The target is 4-carboxymuconolactone decarboxylase from Pseudomonadota.

Target sequence: MQDEQYQQGLSTRREVMGDAFVDRALAGTTPFTQPIQDHISRNAWGDVWQREGLDRKTRSLVTVAMLTALGKQHELKGHLRGALNNGATVQELQEVLLHAAVYCGIPASVDAFRTAAEVIDGA

Starting antibody Fv, numbered sequentially along each chain: VH: QVQLVQSGAEVKKPGESLKISCKGSGYTFTDAQIGWVRQKPGKGLEWVGIIQPLLGNTRYSPSFQGLVTFSADKSSSTAYLQWSSLQASDTAIYYCARLTYILSNFVMDVWGQGTTVTVSS VL: QSVLTQPPSASGTPGQRVTISCSGGSSNTRINNVNWYQQLPATAPKLLIYNNNKRPSGVSDRFSGSKSGTSASLAISGLQSVDEADYFCAAQLGNSKIMLFGGGTKLTVL

Predicted starting complex, target first:
Amino acid sequence: MQDEQYQQGLSTRREVMGDAFVDRALAGTTPFTQPIQDHISRNAWGDVWQREGLDRKTRSLVTVAMLTALGKQHELKGHLRGALNNGATVQELQEVLLHAAVYCGIPASVDAFRTAAEVIDGA
Amino acid sequence: QVQLVQSGAEVKKPGESLKISCKGSGYTFTDAQIGWVRQKPGKGLEWVGIIQPLLGNTRYSPSFQGLVTFSADKSSSTAYLQWSSLQASDTAIYYCARLTYILSNFVMDVWGQGTTVTVSS
Amino acid sequence: QSVLTQPPSASGTPGQRVTISCSGGSSNTRINNVNWYQQLPATAPKLLIYNNNKRPSGVSDRFSGSKSGTSASLAISGLQSVDEADYFCAAQLGNSKIMLFGGGTKLTVL
Repeated sequence: MQDEQYQQGLSTRREVMGDAFVDRALAGTTPFTQPIQDHISRNAWGDVWQREGLDRKTRSLVTVAMLTALGKQHELKGHLRGALNNGATVQELQEVLLHAAVYCGIPASVDAFRTAAEVIDGA
Repeated sequence: QVQLVQSGAEVKKPGESLKISCKGSGYTFTDAQIGWVRQKPGKGLEWVGIIQPLLGNTRYSPSFQGLVTFSADKSSSTAYLQWSSLQASDTAIYYCARLTYILSNFVMDVWGQGTTVTVSS
Repeated sequence: QSVLTQPPSASGTPGQRVTISCSGGSSNTRINNVNWYQQLPATAPKLLIYNNNKRPSGVSDRFSGSKSGTSASLAISGLQSVDEADYFCAAQLGNSKIMLFGGGTKLTVL
């Protein structure tokens, strides 16, 4: 059942990540992956991303930093685009990745810089 | 020193196409977004939509979805607003504005001078 | 396209304080940060107040803004004839990239 929390979450996900990104994610969903897609829309986008304690740009920058630390380059690419869409500048992303080099390690930061370069130079 | 300079006034007939421009200077063009605002004669301001020049992502006001197209040329620091088929009701002044994100808010901090578009038979 | 309500006109005499209201009177939108734009006759709009109460560089301290609940206000103290203009409030629709404008208030200085 797709309740109000899910629908609000999906709307927020589209605003942050873009319609094309969300359309691909939903179109690629199988019966096996449906539960994680529902969970993402309901509990990330429909719950945490609804909170007002951090603005959306700040949430995107924090997400970029955490994905850098985790080495999740596929997810990172999407959230780099989302951060730019939410008003982050290229310089702010650069600073976040440099900060991550100090606290998460240079190799993780270098990988994240490669992914960010694909987003920025490929745009 | 930050400026947005728009292309000159246009007089068109219904059914004709049109592309107007908005050139930014005095800042890194891809660091901010460009919004478009319509003002019909004697009326208030209406949101047309926004483009992120680095990525090319757009968001149109529902009233304008399918009626106009935004684009941007990063190399010339220029954003464009375009119609494939003008109508008399498109007669208005069209402003571009730079949107910057300040404290959880998109703010139109610099405006172009406006481009007057007149569509008449 | 406007869900922000402004009075269509306001007036005052030189030296007086005038306020212009802006209300998200519709029940269907969350309105957070209000910006105010001044449009002098035959000119482009200009940012006057952002984020409810902040003035950009170059804007006189005679202009101030406030927000309480779903209502916002622009105040002009020490009214001058050069203040005669249209004033628009604006806000994002929720957190979207859809900007809402009030209908505008024509200020006349008597």

Every structure and binding effect described here is a computer prediction, not a measurement.

## Trial 1: heavy Y101I

Heavy Y101, in CDR-H3, rests against target D55, K57 and G87. What happens when it becomes isoleucine?

Result: The variant ranks far lower than the starting design and has no reliable pose. The short, branched side chain probably cannot cover the charged patch that tyrosine spans.

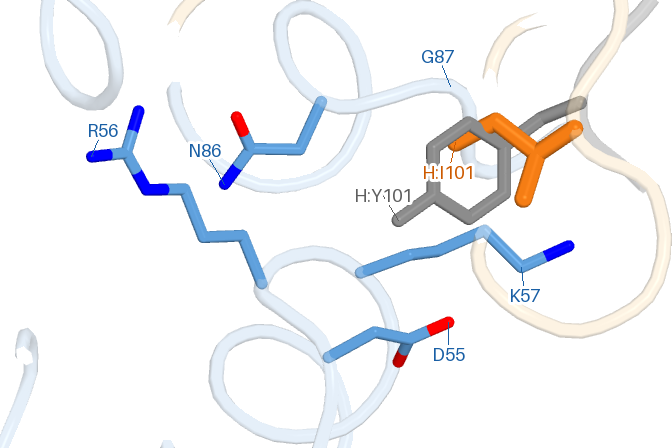
Heavy Y101I near target D55, K57 and G87, with the old side chain gray, the new one orange and target residues blue. Throughout, dashed lines are the polar contacts of just the one model drawn; the description keeps to bonds found in a majority of the models.

## Trial 2: heavy F106S

Heavy F106, also in CDR-H3, lies against target G87. How does a small, polar serine fare there?

Result: The modelled interface deteriorates sharply, and the antibody cannot be placed with confidence. Glycine leaves its backbone exposed for a flat ring to cover, and serine likely offers too little surface.

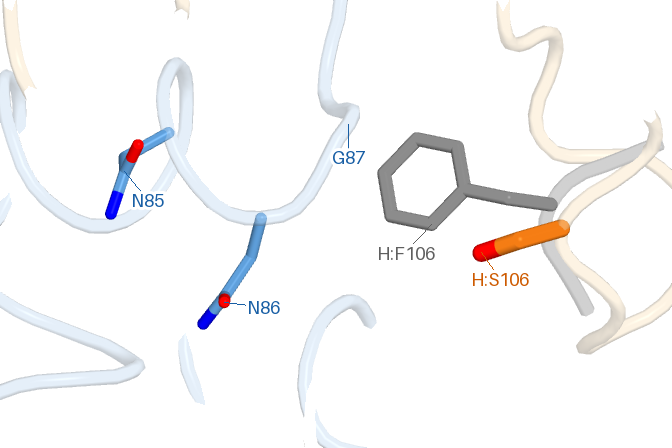
Heavy F106S beside target N85, N86 and G87.

## Trial 3: heavy L55I

In CDR-H2, heavy L55 contacts target R81 and L84. What does its isomer, isoleucine, do?

Result: The modelled interface improves, and this becomes the current lead. Heavy I55 keeps those contacts, adds target N85 and hydrogen-bonds to R81 through its own backbone. Branching nearer the main chain may seat the loop better against this helix while keeping it hydrophobic.

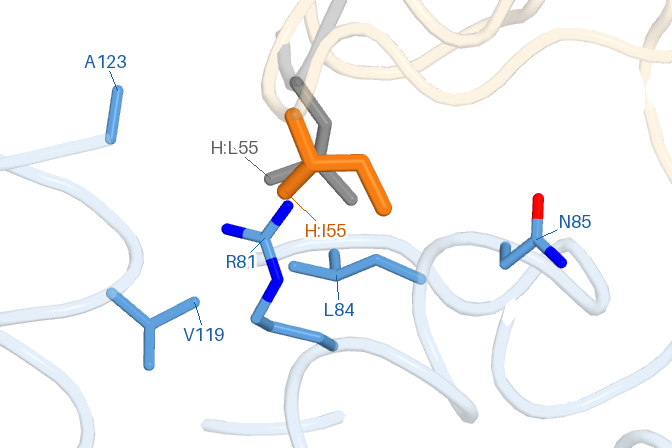
Heavy L55I with target R81, L84 and N85.

## Trial 4: light S96D and K97R

In CDR-L3, light S96 only grazes target E15 and R56, while light K97 hydrogen-bonds to the side chain and backbone of target N85. What follows from aspartate at 96 and arginine at 97?

Result: The pair ranks higher, and both mutations join the current lead. Light R97 packs against N85 and retains only the backbone bond. Light D96 touches E15, bringing like charges together. Elsewhere, heavy K74 gains a bond to the target A123 backbone, and heavy I55 loses contact with N85. These contacts do not readily explain the gain, and neither mutation can be credited alone.

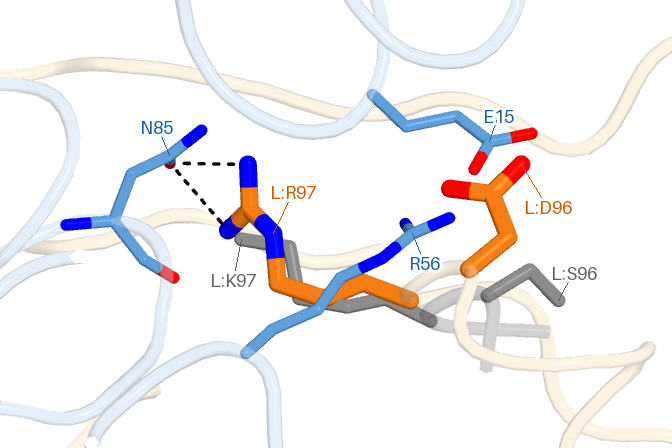
Light S96D and K97R with target E15, R56 and N85.

## Trial 5: heavy F106G

In the current lead, heavy F106 covers target N86 and G87. What if glycine takes its place?

Result: The design ranks much lower, with no dependable pose. As with serine, the missing ring is the likely cause, and glycine may also loosen CDR-H3.

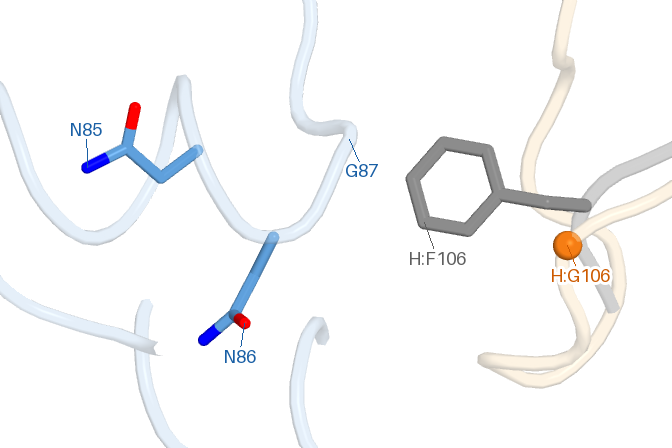
Heavy F106G next to target N85, N86 and G87.

## Trial 6: heavy D31T

Heavy D31, in CDR-H1, just brushes target T89. What is the effect of an uncharged threonine?

Result: The modelled interface deteriorates. Heavy T31 makes no lasting contact with the target, and heavy Y101 stops packing against target D55. The aspartate may matter indirectly, by helping to position CDR-H3.

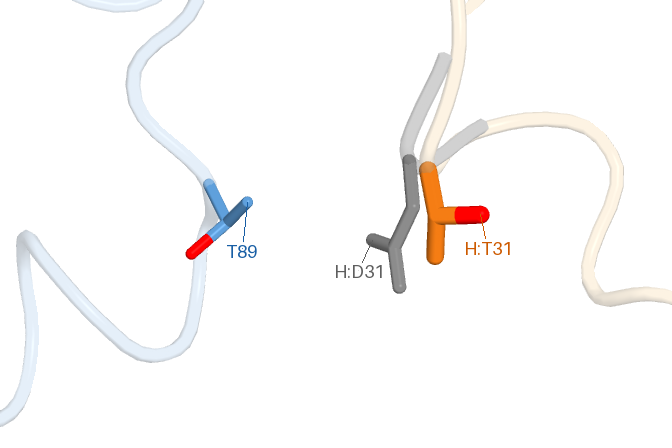
Heavy D31T near target T89.

## Trial 7: heavy F106N

How does asparagine, with its flat amide, compare with the heavy F106 ring over target N86 and G87?

Result: It ranks far below the current lead and yields no trustworthy pose. Serine, glycine and asparagine all lack a broad nonpolar face, which this stretch of the target appears to need.

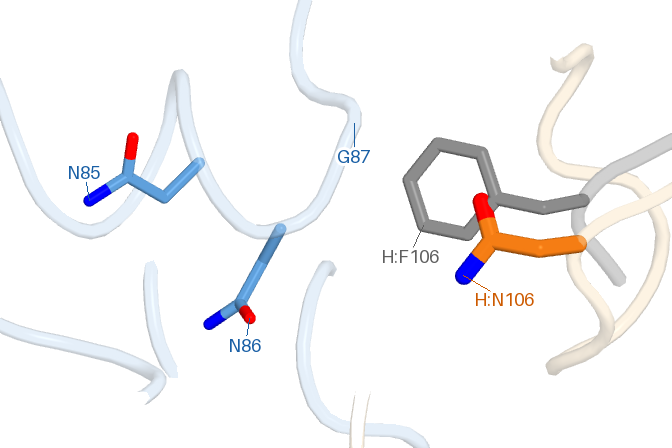
Heavy F106N alongside target N85, N86 and G87.

## Trial 8: heavy L54Y

Heavy L54, in CDR-H2, leans on target L84. What changes with a larger tyrosine?

Result: The variant ranks lower. Heavy Y54 reaches target V90 and I120 and hydrogen-bonds to the I120 backbone, while heavy Q52 takes over the contact with L84. However, the bonds from heavy I55 to target R81 and from heavy K74 to target A123 disappear. The ring probably shifts the loop, costing more than its new contacts provide.

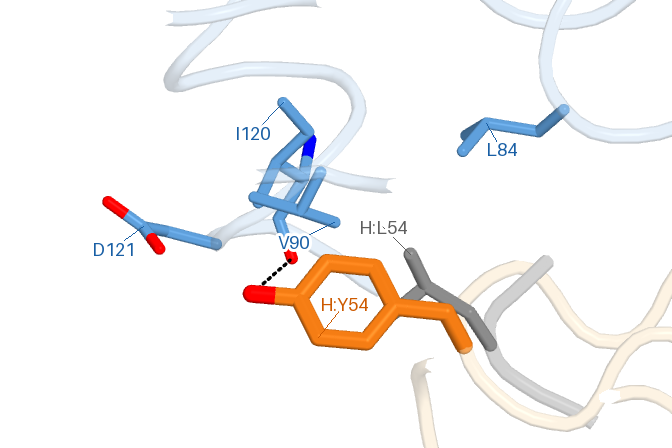
Heavy L54Y among target L84, V90 and I120.

## Trial 9: heavy I55N

Heavy I55 now packs against target R81, L84 and A123, with its backbone bonded to R81. How does a polar asparagine of similar size perform?

Result: The modelled interface deteriorates greatly, leaving the pose uncertain. An amide is probably a poor partner for the nonpolar surface of L84, A123 and the stem of R81.

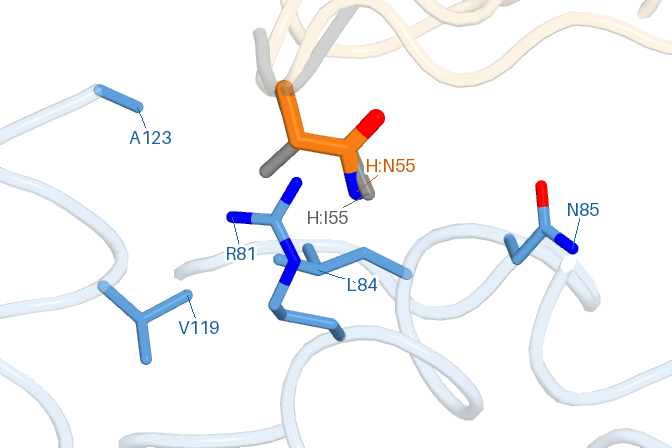
Heavy I55N, laid onto the earlier design's pose, with target R81, L84 and A123.

## Trial 10: heavy I55D and Y101L

Heavy I55 sits against target R81, L84 and A123, and heavy Y101 lies along target D55, K57 and G87, now hydrogen-bonding to D55. What do aspartate at 55 and leucine at 101 do together?

Result: The combination ranks far lower, and no convincing pose emerges. Aspartate brings charge to a largely nonpolar contact, and leucine lacks tyrosine's ring and hydroxyl. Either could be responsible, given trials 1 and 9.

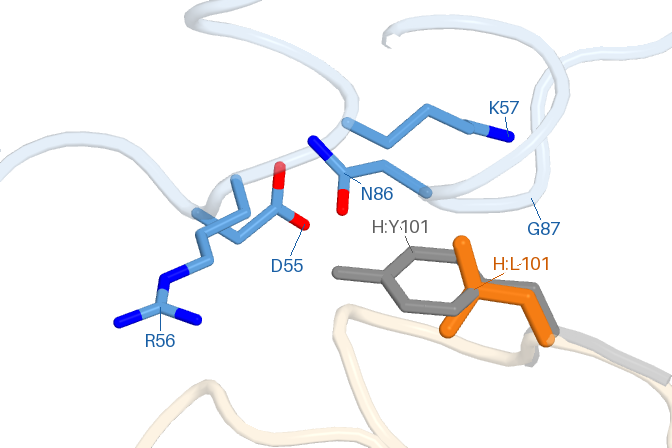
Heavy Y101L, laid onto the earlier design's pose, with target D55, K57 and G87.

## Trial 11: heavy Q33H and S104R

Heavy Q33, in CDR-H1, hydrogen-bonds to the backbone of target L84 and N85. Heavy S104, in CDR-H3, touches and hydrogen-bonds to target D55. How do histidine at 33 and arginine at 104 compare?

Result: The modelled interface deteriorates. Heavy H33 packs against N85 and keeps that backbone bond but loses the one to L84. Heavy R104 touches D55 with neither a hydrogen bond nor a salt bridge. Heavy D31 gains packing against target T89, and light R97 a bond to the target E15 backbone. The lost bonds plausibly outweigh these gains, though the mutations' effects cannot be separated.

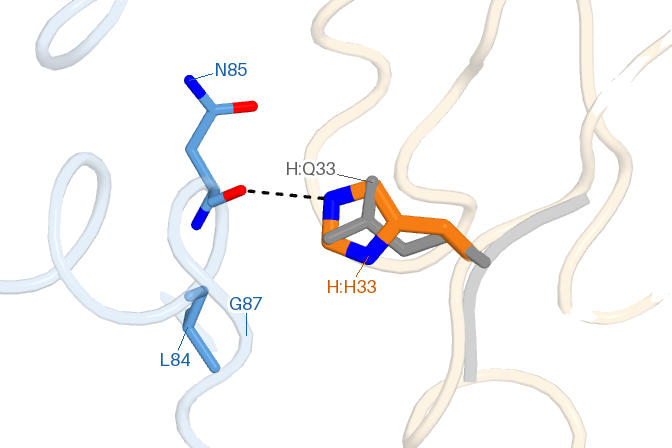
Heavy Q33H with target L84, N85 and G87.

## Trial 12: heavy Y101R

Heavy Y101 bonds to the acidic target D55 and contacts K57 and G87. What does a positively charged arginine do here?

Result: It ranks lower than the current lead. Heavy R101 still contacts K57 and G87 and bonds to the target N86 backbone, but it misses D55, and heavy S104 loses its bond to D55 too. Arginine's length and flat tip may mimic tyrosine better than isoleucine does, yet not well enough to hold D55.

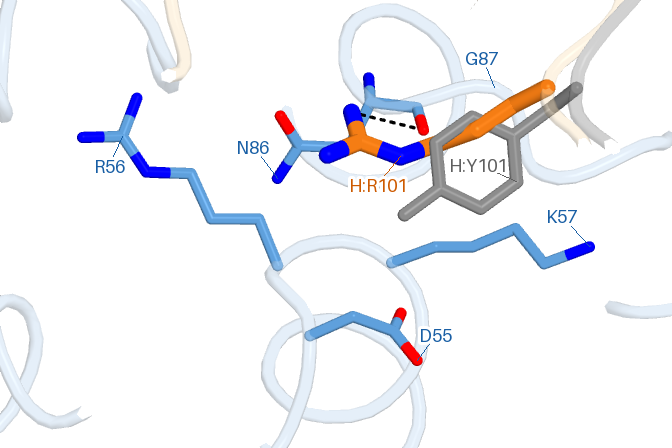
Heavy Y101R near target D55, K57, N86 and G87.

## Trial 13: heavy I55L

Heavy I55 contacts target R81, L84 and A123. With the light chain now changed, what does returning to leucine do?

Result: The modelled interface deteriorates. Heavy L55 still touches R81 and L84 but gives up A123 and the backbone bond to R81. This mirrors trial 3 and suggests that shape matters here as well as hydrophobicity.

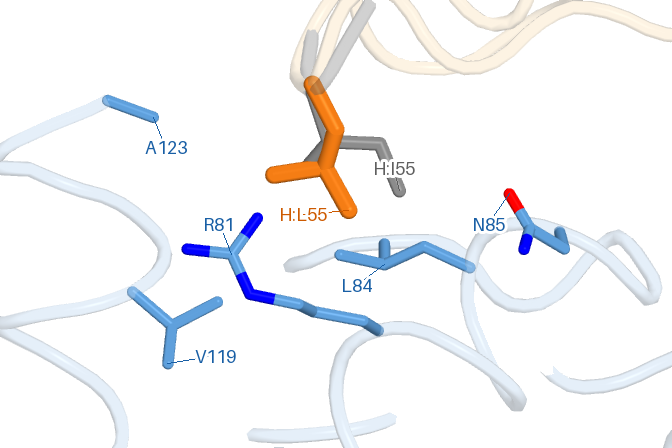
Heavy I55L with target R81, L84 and A123.

## Trial 14: heavy R59N and Y101W

Heavy R59, in CDR-H2, forms a salt bridge with target D19, while heavy Y101 engages target D55, K57 and G87. What comes of asparagine at 59 and tryptophan at 101?

Result: The design ranks much lower, and its placement is unreliable. Asparagine cannot make the salt bridge, and tryptophan is bulkier than tyrosine and has no hydroxyl. Either change, or both, may explain the drop.

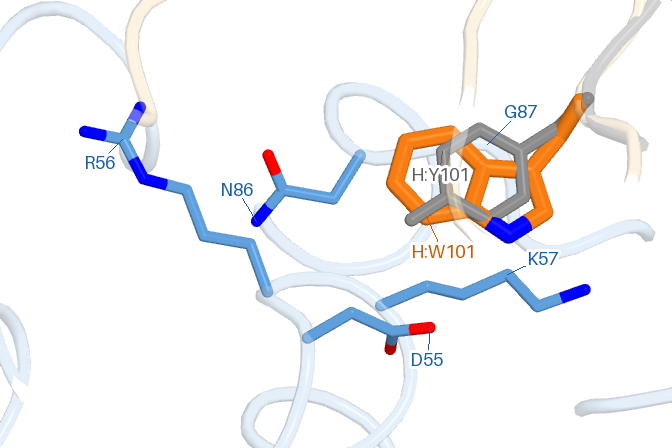
Heavy Y101W beside target D55, K57 and G87.

## Trial 15: heavy N57D

Heavy N57, in CDR-H2, hydrogen-bonds to target R81 and packs against N85. What happens when its amide becomes a carboxylate?

Result: The modelled interface improves, making this the current lead. Heavy D57 stays against N85 and now hydrogen-bonds to it instead of R81. Heavy Q52 gains contact with target L84, while heavy K74 loses its bond to target A123. A carboxylate is a good acceptor for the N85 amide, and the positive charge of nearby R81 may help, although no salt bridge appears.

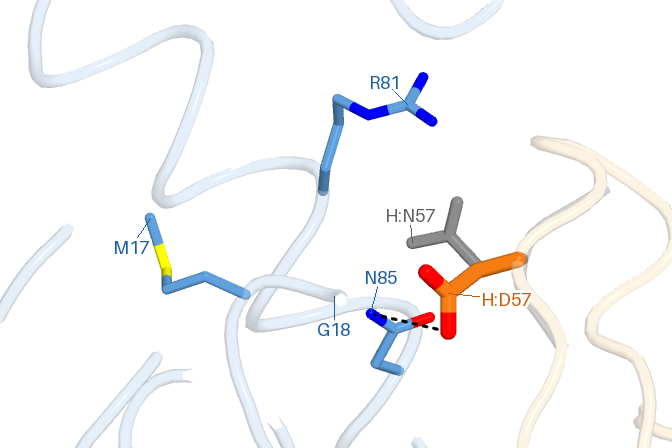
Heavy N57D with target R81 and N85.

## Trial 16: heavy R59W

In the current lead, heavy R59 rests against target E15. How does tryptophan fare in its place?

Result: The variant ranks far lower. Heavy W59 packs against target E15 and N85 and bonds to the R14 backbone. Heavy D57 gains a salt bridge with target R81, heavy S104 a bond to the target R56 backbone, and heavy Y101 contact with target N86. However, heavy Q33 and Q52 both let go of target L84, and Y101 no longer packs against target D55. The ring may displace these central contacts, and like asparagine it removes a positive charge near acidic E15 and D19.

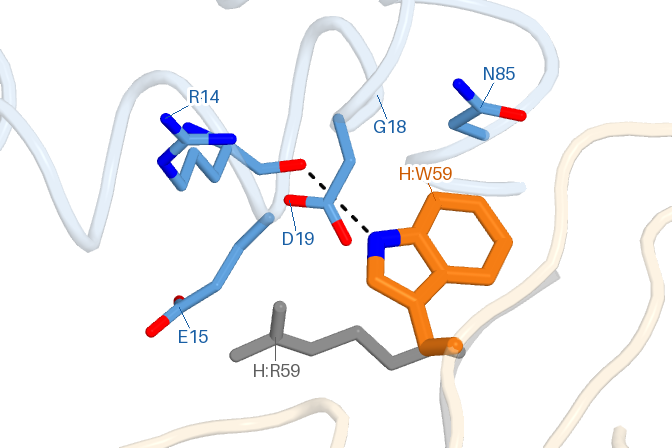
Heavy R59W with target R14, E15 and N85.

## The final design

The best design comes from trial 15 and carries heavy L55I and N57D with light S96D and K97R. It ranks far higher than the start, and its interface is predicted with confidence.

Final sequence: VH: QVQLVQSGAEVKKPGESLKISCKGSGYTFTDAQIGWVRQKPGKGLEWVGIIQPLIGDTRYSPSFQGLVTFSADKSSSTAYLQWSSLQASDTAIYYCARLTYILSNFVMDVWGQGTTVTVSS VL: QSVLTQPPSASGTPGQRVTISCSGGSSNTRINNVNWYQQLPATAPKLLIYNNNKRPSGVSDRFSGSKSGTSASLAISGLQSVDEADYFCAAQLGNDRIMLFGGGTKLTVL

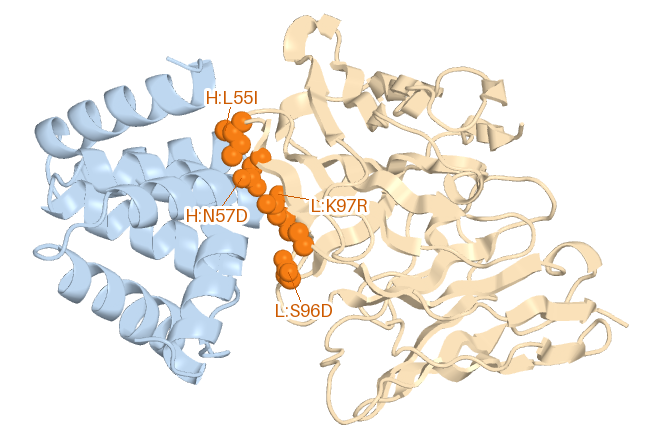
The whole final complex, with the target pale blue, the binder pale orange and side chains that differ from the start as orange spheres.

## What this target wants

Along target R81, L84 and N85, the predictions favor compact hydrophobic side chains flanked by hydrogen-bonding ones. That means leucine at heavy 54, isoleucine at heavy 55, aspartate at heavy 57 and glutamine at heavy 33 to meet the target backbone.

Around target D55, K57 and G87, they favor the aromatic residues heavy Y101 and F106, with the small heavy S104 bonding to D55. The evidence for Q33 and S104 comes only from changing them together.

At the edges, heavy R59 and D31 appear worth keeping. Light R30 pairs with target E52 and light N95 meets target R56, though neither was varied. Light D96 and R97 are supported only as a pair.

The predictions disfavor small or polar residues at heavy 106, polar ones at heavy 55, bulky rings at heavy 54 or 59, and every tested replacement of heavy Y101. New contacts do not seem to pay when they disturb those around target R81, L84 and D55.